Designing a nanobody against a PIN domain protein

How can a binder cover exposed hydrophobic groups while accommodating the charges around them? That is the problem at this site on a PIN domain-containing protein from Bacillota, where the target's L13, L14, L56 and I60 lie among acidic E55, E63 and E70 and basic K16. All structures and outcomes here, including every judgment about binding, come from computation rather than experiment.

Target sequence: MKIMIDTNLVLDLLLKRKPFDEAAYKIFKLSEEEKIEAFIASFAITDIYYFLRKELSHEICIEAINTLMEIAKPVSIAKKDIEKALRFSEFNDLEDALQLQCAKKIKADYIVTRDERFLKLTNKAITPDEFLKLYEK

Starting nanobody sequence: QVQLQESGGGLVQPGGSLRLSCAASGDISNNRNKGWYRQSPGKQRELVATILISDVLLHVYSVKGRFTISRENAKNAWYLQMNSLKPEDTGVYYCHAEDLGGRQSWGQGTQVTVSS

The two are predicted to dock like this:
Amino acid sequence: MKIMIDTNLVLDLLLKRKPFDEAAYKIFKLSEEEKIEAFIASFAITDIYYFLRKELSHEICIEAINTLMEIAKPVSIAKKDIEKALRFSEFNDLEDALQLQCAKKIKADYIVTRDERFLKLTNKAITPDEFLKLYEK
Amino acid sequence: QVQLQESGGGLVQPGGSLRLSCAASGDISNNRNKGWYRQSPGKQRELVATILISDVLLHVYSVKGRFTISRENAKNAWYLQMNSLKPEDTGVYYCHAEDLGGRQSWGQGTQVTVSS
């Protein structure tokens, strides 16, 4: 099972953002145990660093990202991906369109996100809590 | 004010083991990242391992599989189990605590020497 994750799921885990931290922990634990494959858009790494640096020192941020790369797989963005994202007629936000294209490229079963706009954008989008309920069935 | 005190350093042979302990006094909370740094003579202090408030364990690449960080909240303590020690692990080891506002507390350091 392949899932696409976003910046917020990583921050929910690493910064223990209540009440979202427990679901994030469980999902990343599944990926660490190789029960699922978690993917993240490569451009999200810079966003993760930006938000972590507000709370954590540089050295801890770098090591947190190194650890993330052991349990989640980055998805590259090539010209073809950008061209496809620009043609999505249903998107109102280019970042959301690029996330959707990354998910299509890796053939993700789900996009795990709390973003309400994204949850309305595609039926592949699912909240962390709903993903865990679905996975346990 | 948080005061941190390391113990457990010493001289060991290559391949040996040591367990470092950090005892915290004063107002330390679970809202702090807790960790270990080390410094060799003439080098900058470097991160070794840390436990985030989320219980995520971070170990730098050079110590993965050999060192393990852990904690005992009831004792206000955290530990570094160091196995398969190498000469390059020689240095002064400092326990460290950092809150999410970036305020830091440091121990005074304990010497670890790995030598034949």
């Amino acid at each position: 099972m392949k899932i696409m994750i976003d910046t917020n799921l990583v921050l929910d885990l690493l910064l223990k953002r209540k009440p979202f931290d427990e679901a994030a922990y469980k999902i990343f634990k599944l990926s660490e145990e190789e029960k699922i494959e978690a993917f993240i858009a490569s451009f999200a790494i810079t966003d993760i660093y930006y938000f972590l640096r507000k709370e954590l020192s540089h050295e801890i941020c770098i090591e947190a990202i190194n650890t993330l790369m052991e349990i989640a797989k980055p998805v590259s963005i090539a010209k073809k991906d950008i061209e496809k994202a620009l043609r999505f007629s249903e998107f109102n936000d280019l970042e959301d369109a690029l996330q959707l294209q990354c998910a299509k490229k890796i053939k993700a079963d789900y996009i795990v996100t709390r973003d309400e706009r994204f949850l309305k954008l595609t039926n592949k989008a699912i909240t962390p809590d709903e993903f865990l309920k679905l996975y346990e069935k | 004010q948080v005061q941190l005190q390391e113990s457990g350093g010493g001289l060991v042979q290559p391949g040996g083991s040591l367990r470092l302990s950090c005892a915290a006094s004063g107002d330390i909370s679970n809202n702090r990242n807790k960790g270990w740094y080390r410094q060799s003579p003439g080098k900058q202090r470097e991160l070794v391992a840390t436990i985030l408030i989320s219980d995520v364990l971070l170990h730098v690449y050079s110590v993965k599989g050999r060192f393990t960080i852990s904690r005992e909240n009831a004792k206000n303590a955290w530990y570094l189990q160091m196995n398969s020690l190498k000469p390059e692990d020689t240095g002064v080891y400092y326990c460290h605590a950092e809150d999410l506002g970036g305020r830091q507390s440091w121990g005074q350091g304990t010497q670890v020497t790995v030598s034949s």

Numbering is sequential along each chain, with no antibody scheme applied. The starting design is the first running best, and each round is made from and compared with the running best.

Q: In round 1, how do L58Q and H59K, both in the binder's CDR2, fare?

A: The pair ranks far lower and is dropped. Binder L58 rests against target E63, A64 and T67, while H59 only grazes E63. The variant has no reliable pose. Making a packed leucine polar may be costly, but the two effects cannot be separated.

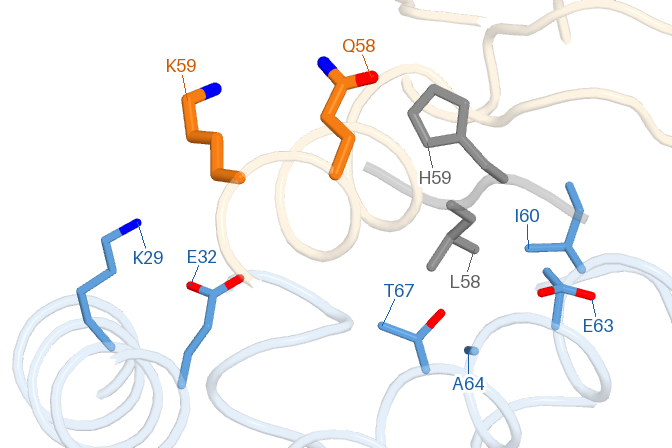
L58Q and H59K overlaid on the earlier pose near target I60, E63, A64 and T67, with old side chains gray, new ones orange and target residues blue. Throughout, dashed lines are the polar contacts of just the one model drawn; only those that persist from model to model count as bonds in the text.

Q: What happens when round 2 combines L58Y in CDR2 with L100Q in CDR3?

A: The combination underperforms badly in silico and cannot be placed with confidence. Tyrosine may be too bulky for the binder leucine's spot, but the other swap also replaces L100, which lies against target E55, so neither takes sole blame. The start remains the running best.

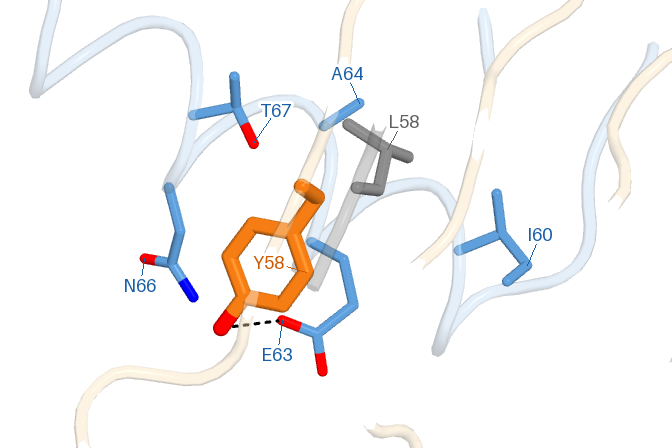
L58Y near target I60, E63, A64, N66 and T67.

Q: Round 3 tries N31H in CDR1. What is the result?

A: It ranks higher and becomes the running best. Neither side chain touches the target steadily. Next door, however, binder R32 gains packing against target E55 and a hydrogen bond to its backbone, and binder N33 settles against target I60. Binder S54 loses its bond to the target L13 backbone. The benefit seems indirect, perhaps through the loop's shape.

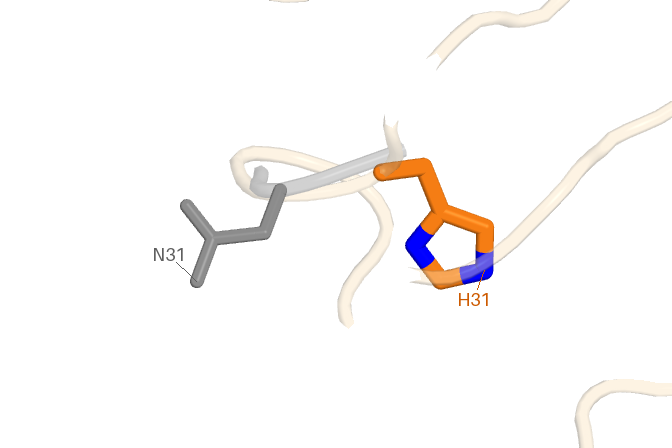
N31H, with no target residue close enough to draw.

Q: What does R32N, also in CDR1, do in round 4?

A: It is expected to hurt and is not kept. The asparagine retains the bond to the target E55 backbone and adds another to that residue, while binder S54 regains its bond to target L13. Arginine's packing on E55 disappears, though, suggesting that its long, positive side chain is worth more than extra hydrogen bonds.

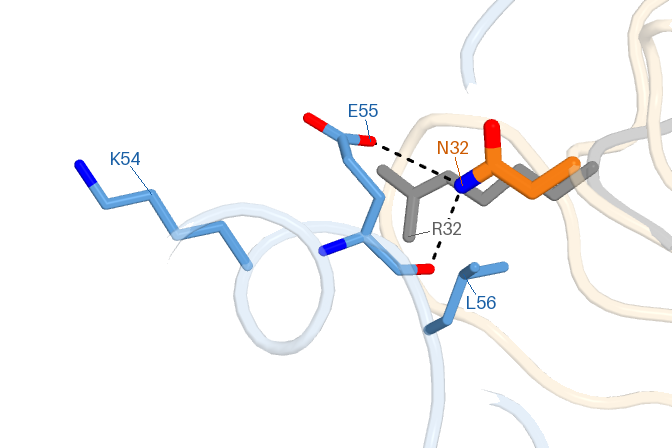
R32N beside target K54, E55 and L56.

Q: Where do T50H and L52N in CDR2 leave the design in round 5?

A: Far lower in the ranking, so both are discarded. In the running best, binder T50 meets target I60 and binder L52 meets target L56; the variant yields no dependable pose. Larger or more polar groups plausibly suit these hydrophobic partners poorly, though either swap could be responsible.

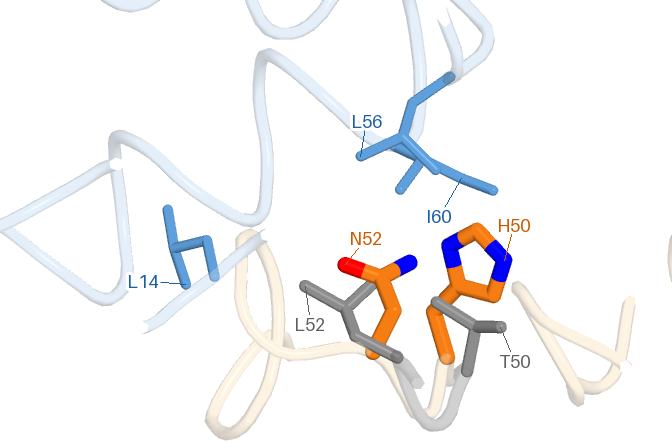
T50H and L52N overlaid on the earlier pose near target L14, L56 and I60.

Q: Round 6 makes the CDR2 swap L58G. How does it compare?

A: It is computed to be strongly unfavorable and is rejected. Glycine removes the side chain covering target E63, A64 and T67, and no convincing pose remains. This lone swap shows that the leucine matters, probably for its packing, though glycine may also loosen the backbone.

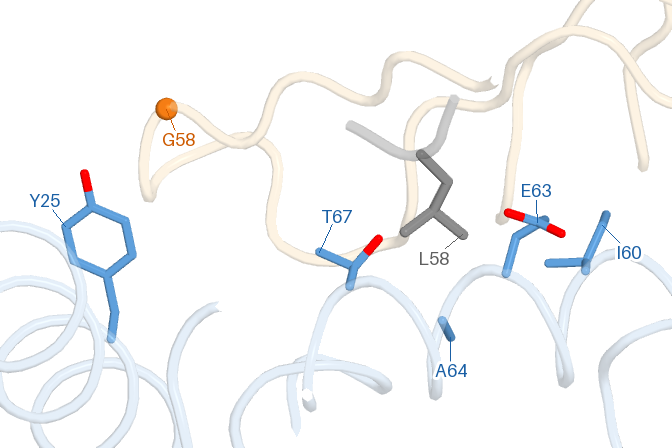
L58G overlaid on the earlier pose near target I60, E63, A64 and T67.

Q: How does S54D in CDR2 perform in round 7?

A: It ranks far lower and is set aside. Binder S54 now nestles against target L14 and hydrogen-bonds to its backbone, whereas the aspartate variant's placement is uncertain. Serine's hydroxyl can donate to a backbone carbonyl, which a charged aspartate cannot.

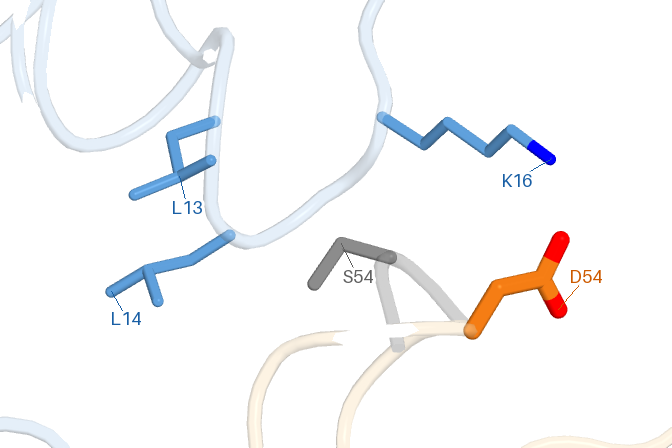
S54D overlaid on the earlier pose near target L13, L14 and K16.

Q: What comes of G102H in CDR3 in round 8?

A: It ranks about level, leaving the running best unchanged. Histidine reaches target E55, which glycine does not steadily touch. Meanwhile, binder R32 trades its backbone bond and packing at E55 for a salt bridge. The gains and losses may simply cancel.

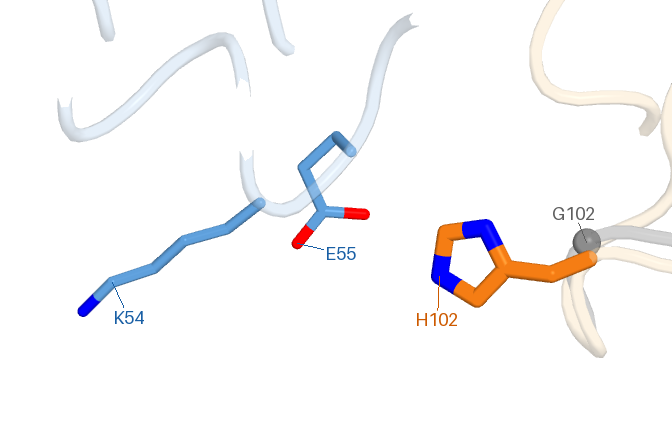
G102H near target K54 and E55.

Q: Round 9 introduces E98Q in CDR3. What follows?

A: The variant outperforms the running best in silico and replaces it. Binder E98 only brushes target E55, while Q98 hydrogen-bonds to its backbone. The amide offers a donor and removes a negative charge near an acidic residue, which probably outweighs the lost contact between binder V60 and target E63.

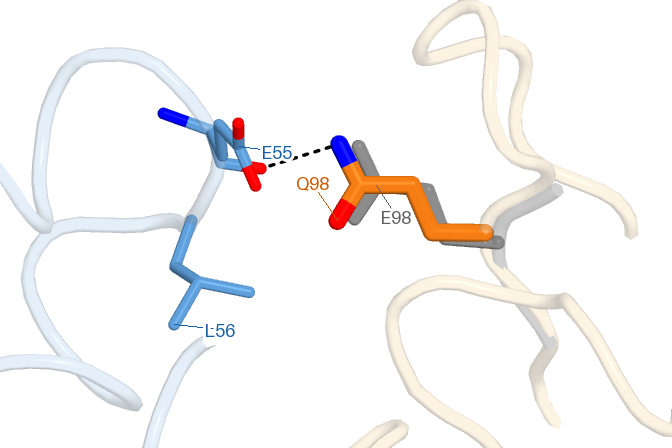
E98Q beside target E55 and L56.

Q: With Q98 in place, how does S54D fare in round 10?

A: It is again expected to hurt greatly and is dropped. Serine's hydrogen bond and packing at target L14 give way to an unreliable pose, so the CDR3 change does not rescue aspartate.

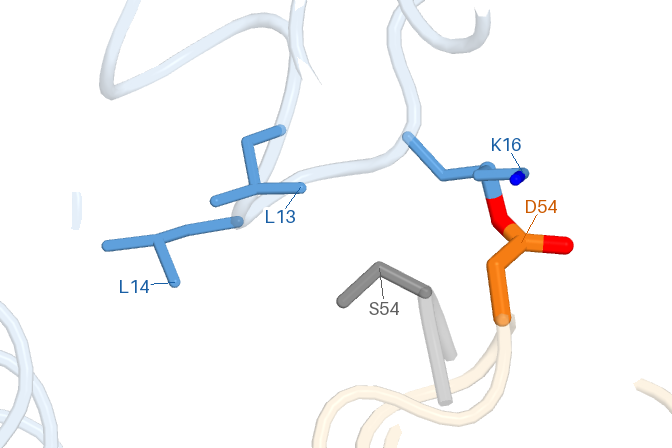
S54D near target L13, L14 and K16.

Q: What is the effect of L52F in CDR2 in round 11?

A: It underperforms by a wide margin in silico and is not kept. Binder L52 sits against target L14 and L56, and the phenylalanine variant finds no trustworthy pose. Both side chains are hydrophobic, so size and shape probably matter too.

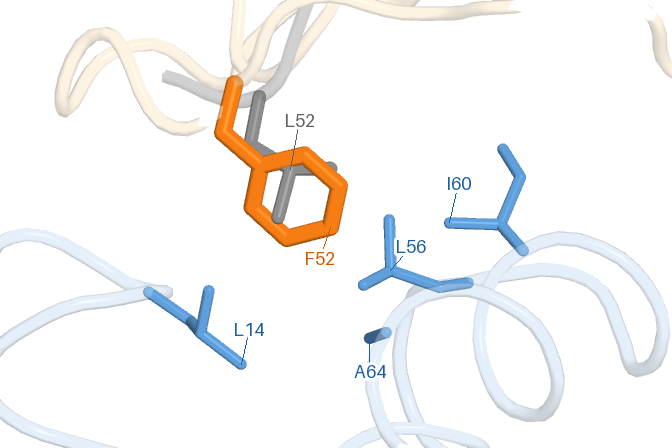
L52F near target L14, L56, I60 and A64.

Q: Round 12 tests N30S in CDR1. How does it rank?

A: About the same, so the running best keeps N30. Neither residue makes steady contact with the target, consistent with a position that tolerates this small polar swap.

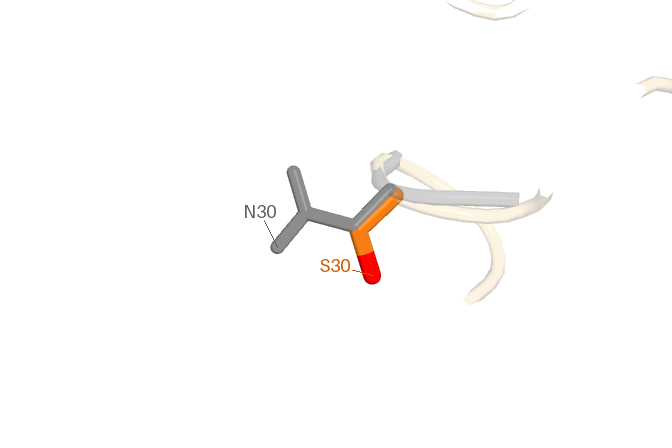
N30S, with no target residue within drawing range.

Q: What does S54R in CDR2 bring in round 13?

A: It is computed to be highly unfavorable and is rejected. Arginine packs against target L13 and Y25 and forms a salt bridge with target E22, and binder V60 regains target E63. Yet serine's bond and packing at target L14 are gone, and the new contacts apparently cannot replace that close fit.

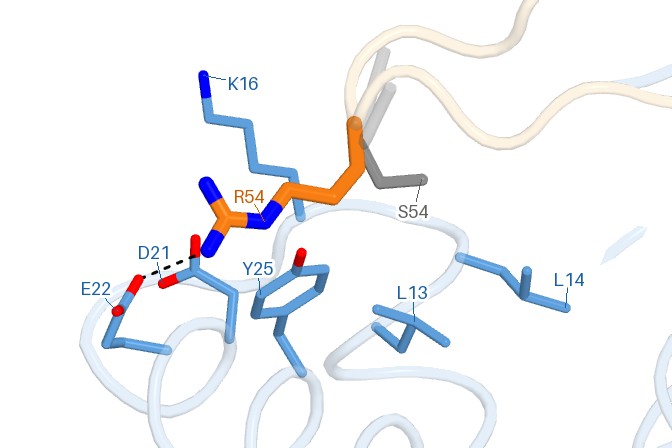
S54R near target L13, L14, K16, E22 and Y25.

Q: How does S54K do in round 14?

A: Lysine ranks far lower too and is discarded. Serine's hold on target L14 is replaced by no credible pose. With both charge signs faring badly, the position seems to prefer something small and neutral.

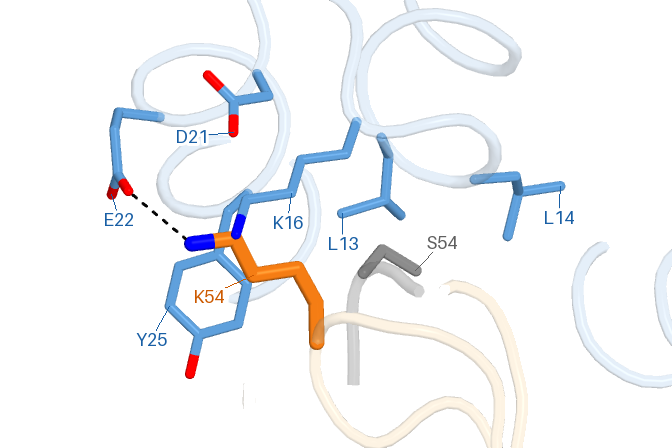
S54K near target L13, L14, K16, E22 and Y25.

Q: Round 15 pairs I28V in CDR1 with Q104N in CDR3. What is the outcome?

A: The pair is expected to help and becomes the running best. Each swap shortens a side chain by one carbon, but neither position touches the target steadily, before or after. The contacts do not explain the gain, and neither swap can be credited alone.

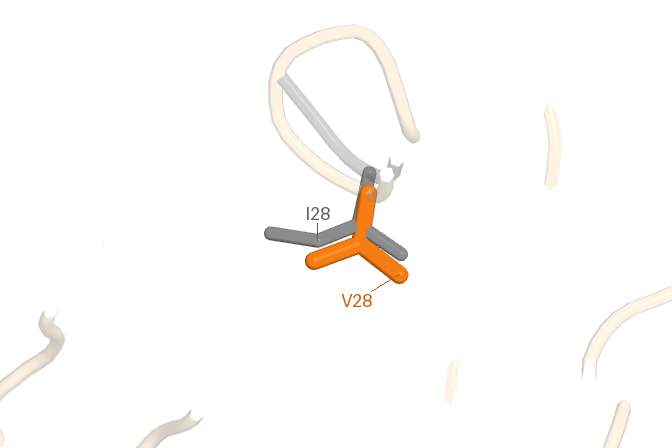
I28V, with no target residue near enough to show.

That design is the overall best. It carries I28V, N31H, E98Q and Q104N, ranks far higher than the start and has a confidently predicted interface.

Final nanobody sequence: QVQLQESGGGLVQPGGSLRLSCAASGDVSNHRNKGWYRQSPGKQRELVATILISDVLLHVYSVKGRFTISRENAKNAWYLQMNSLKPEDTGVYYCHAQDLGGRNSWGQGTQVTVSS

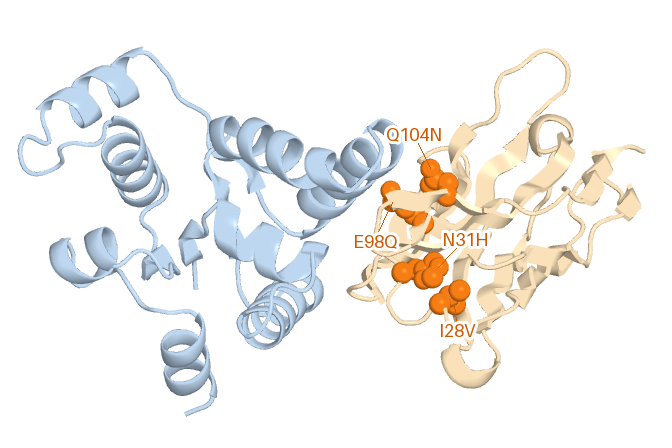
The whole final complex, with the target pale blue, the binder pale orange and side chains that differ from the start as orange spheres.

For this target, the predictions favor a closely fitting CDR2: leucine at binder position 58 over target E63, A64 and T67, leucine at 52 against target L14, and small, neutral S54 bonded to the L14 backbone. At target E55, they favor a long, positive side chain at binder position 32 and a neutral amide at 98, both bonding to the backbone. Histidine at binder position 31 appears to help indirectly.

In the model, binder I53 and V56 cover target residues 13 to 16, binder N33, L47 and T50 meet target I60, and binder K64 pairs with target E70, though none is tested alone. The predictions argue against charge at binder position 54, an aromatic ring at 52, glycine at 58, asparagine at 32 and a return to glutamate at 98. Here, an added hydrogen bond or salt bridge is not expected to repay the loss of close packing.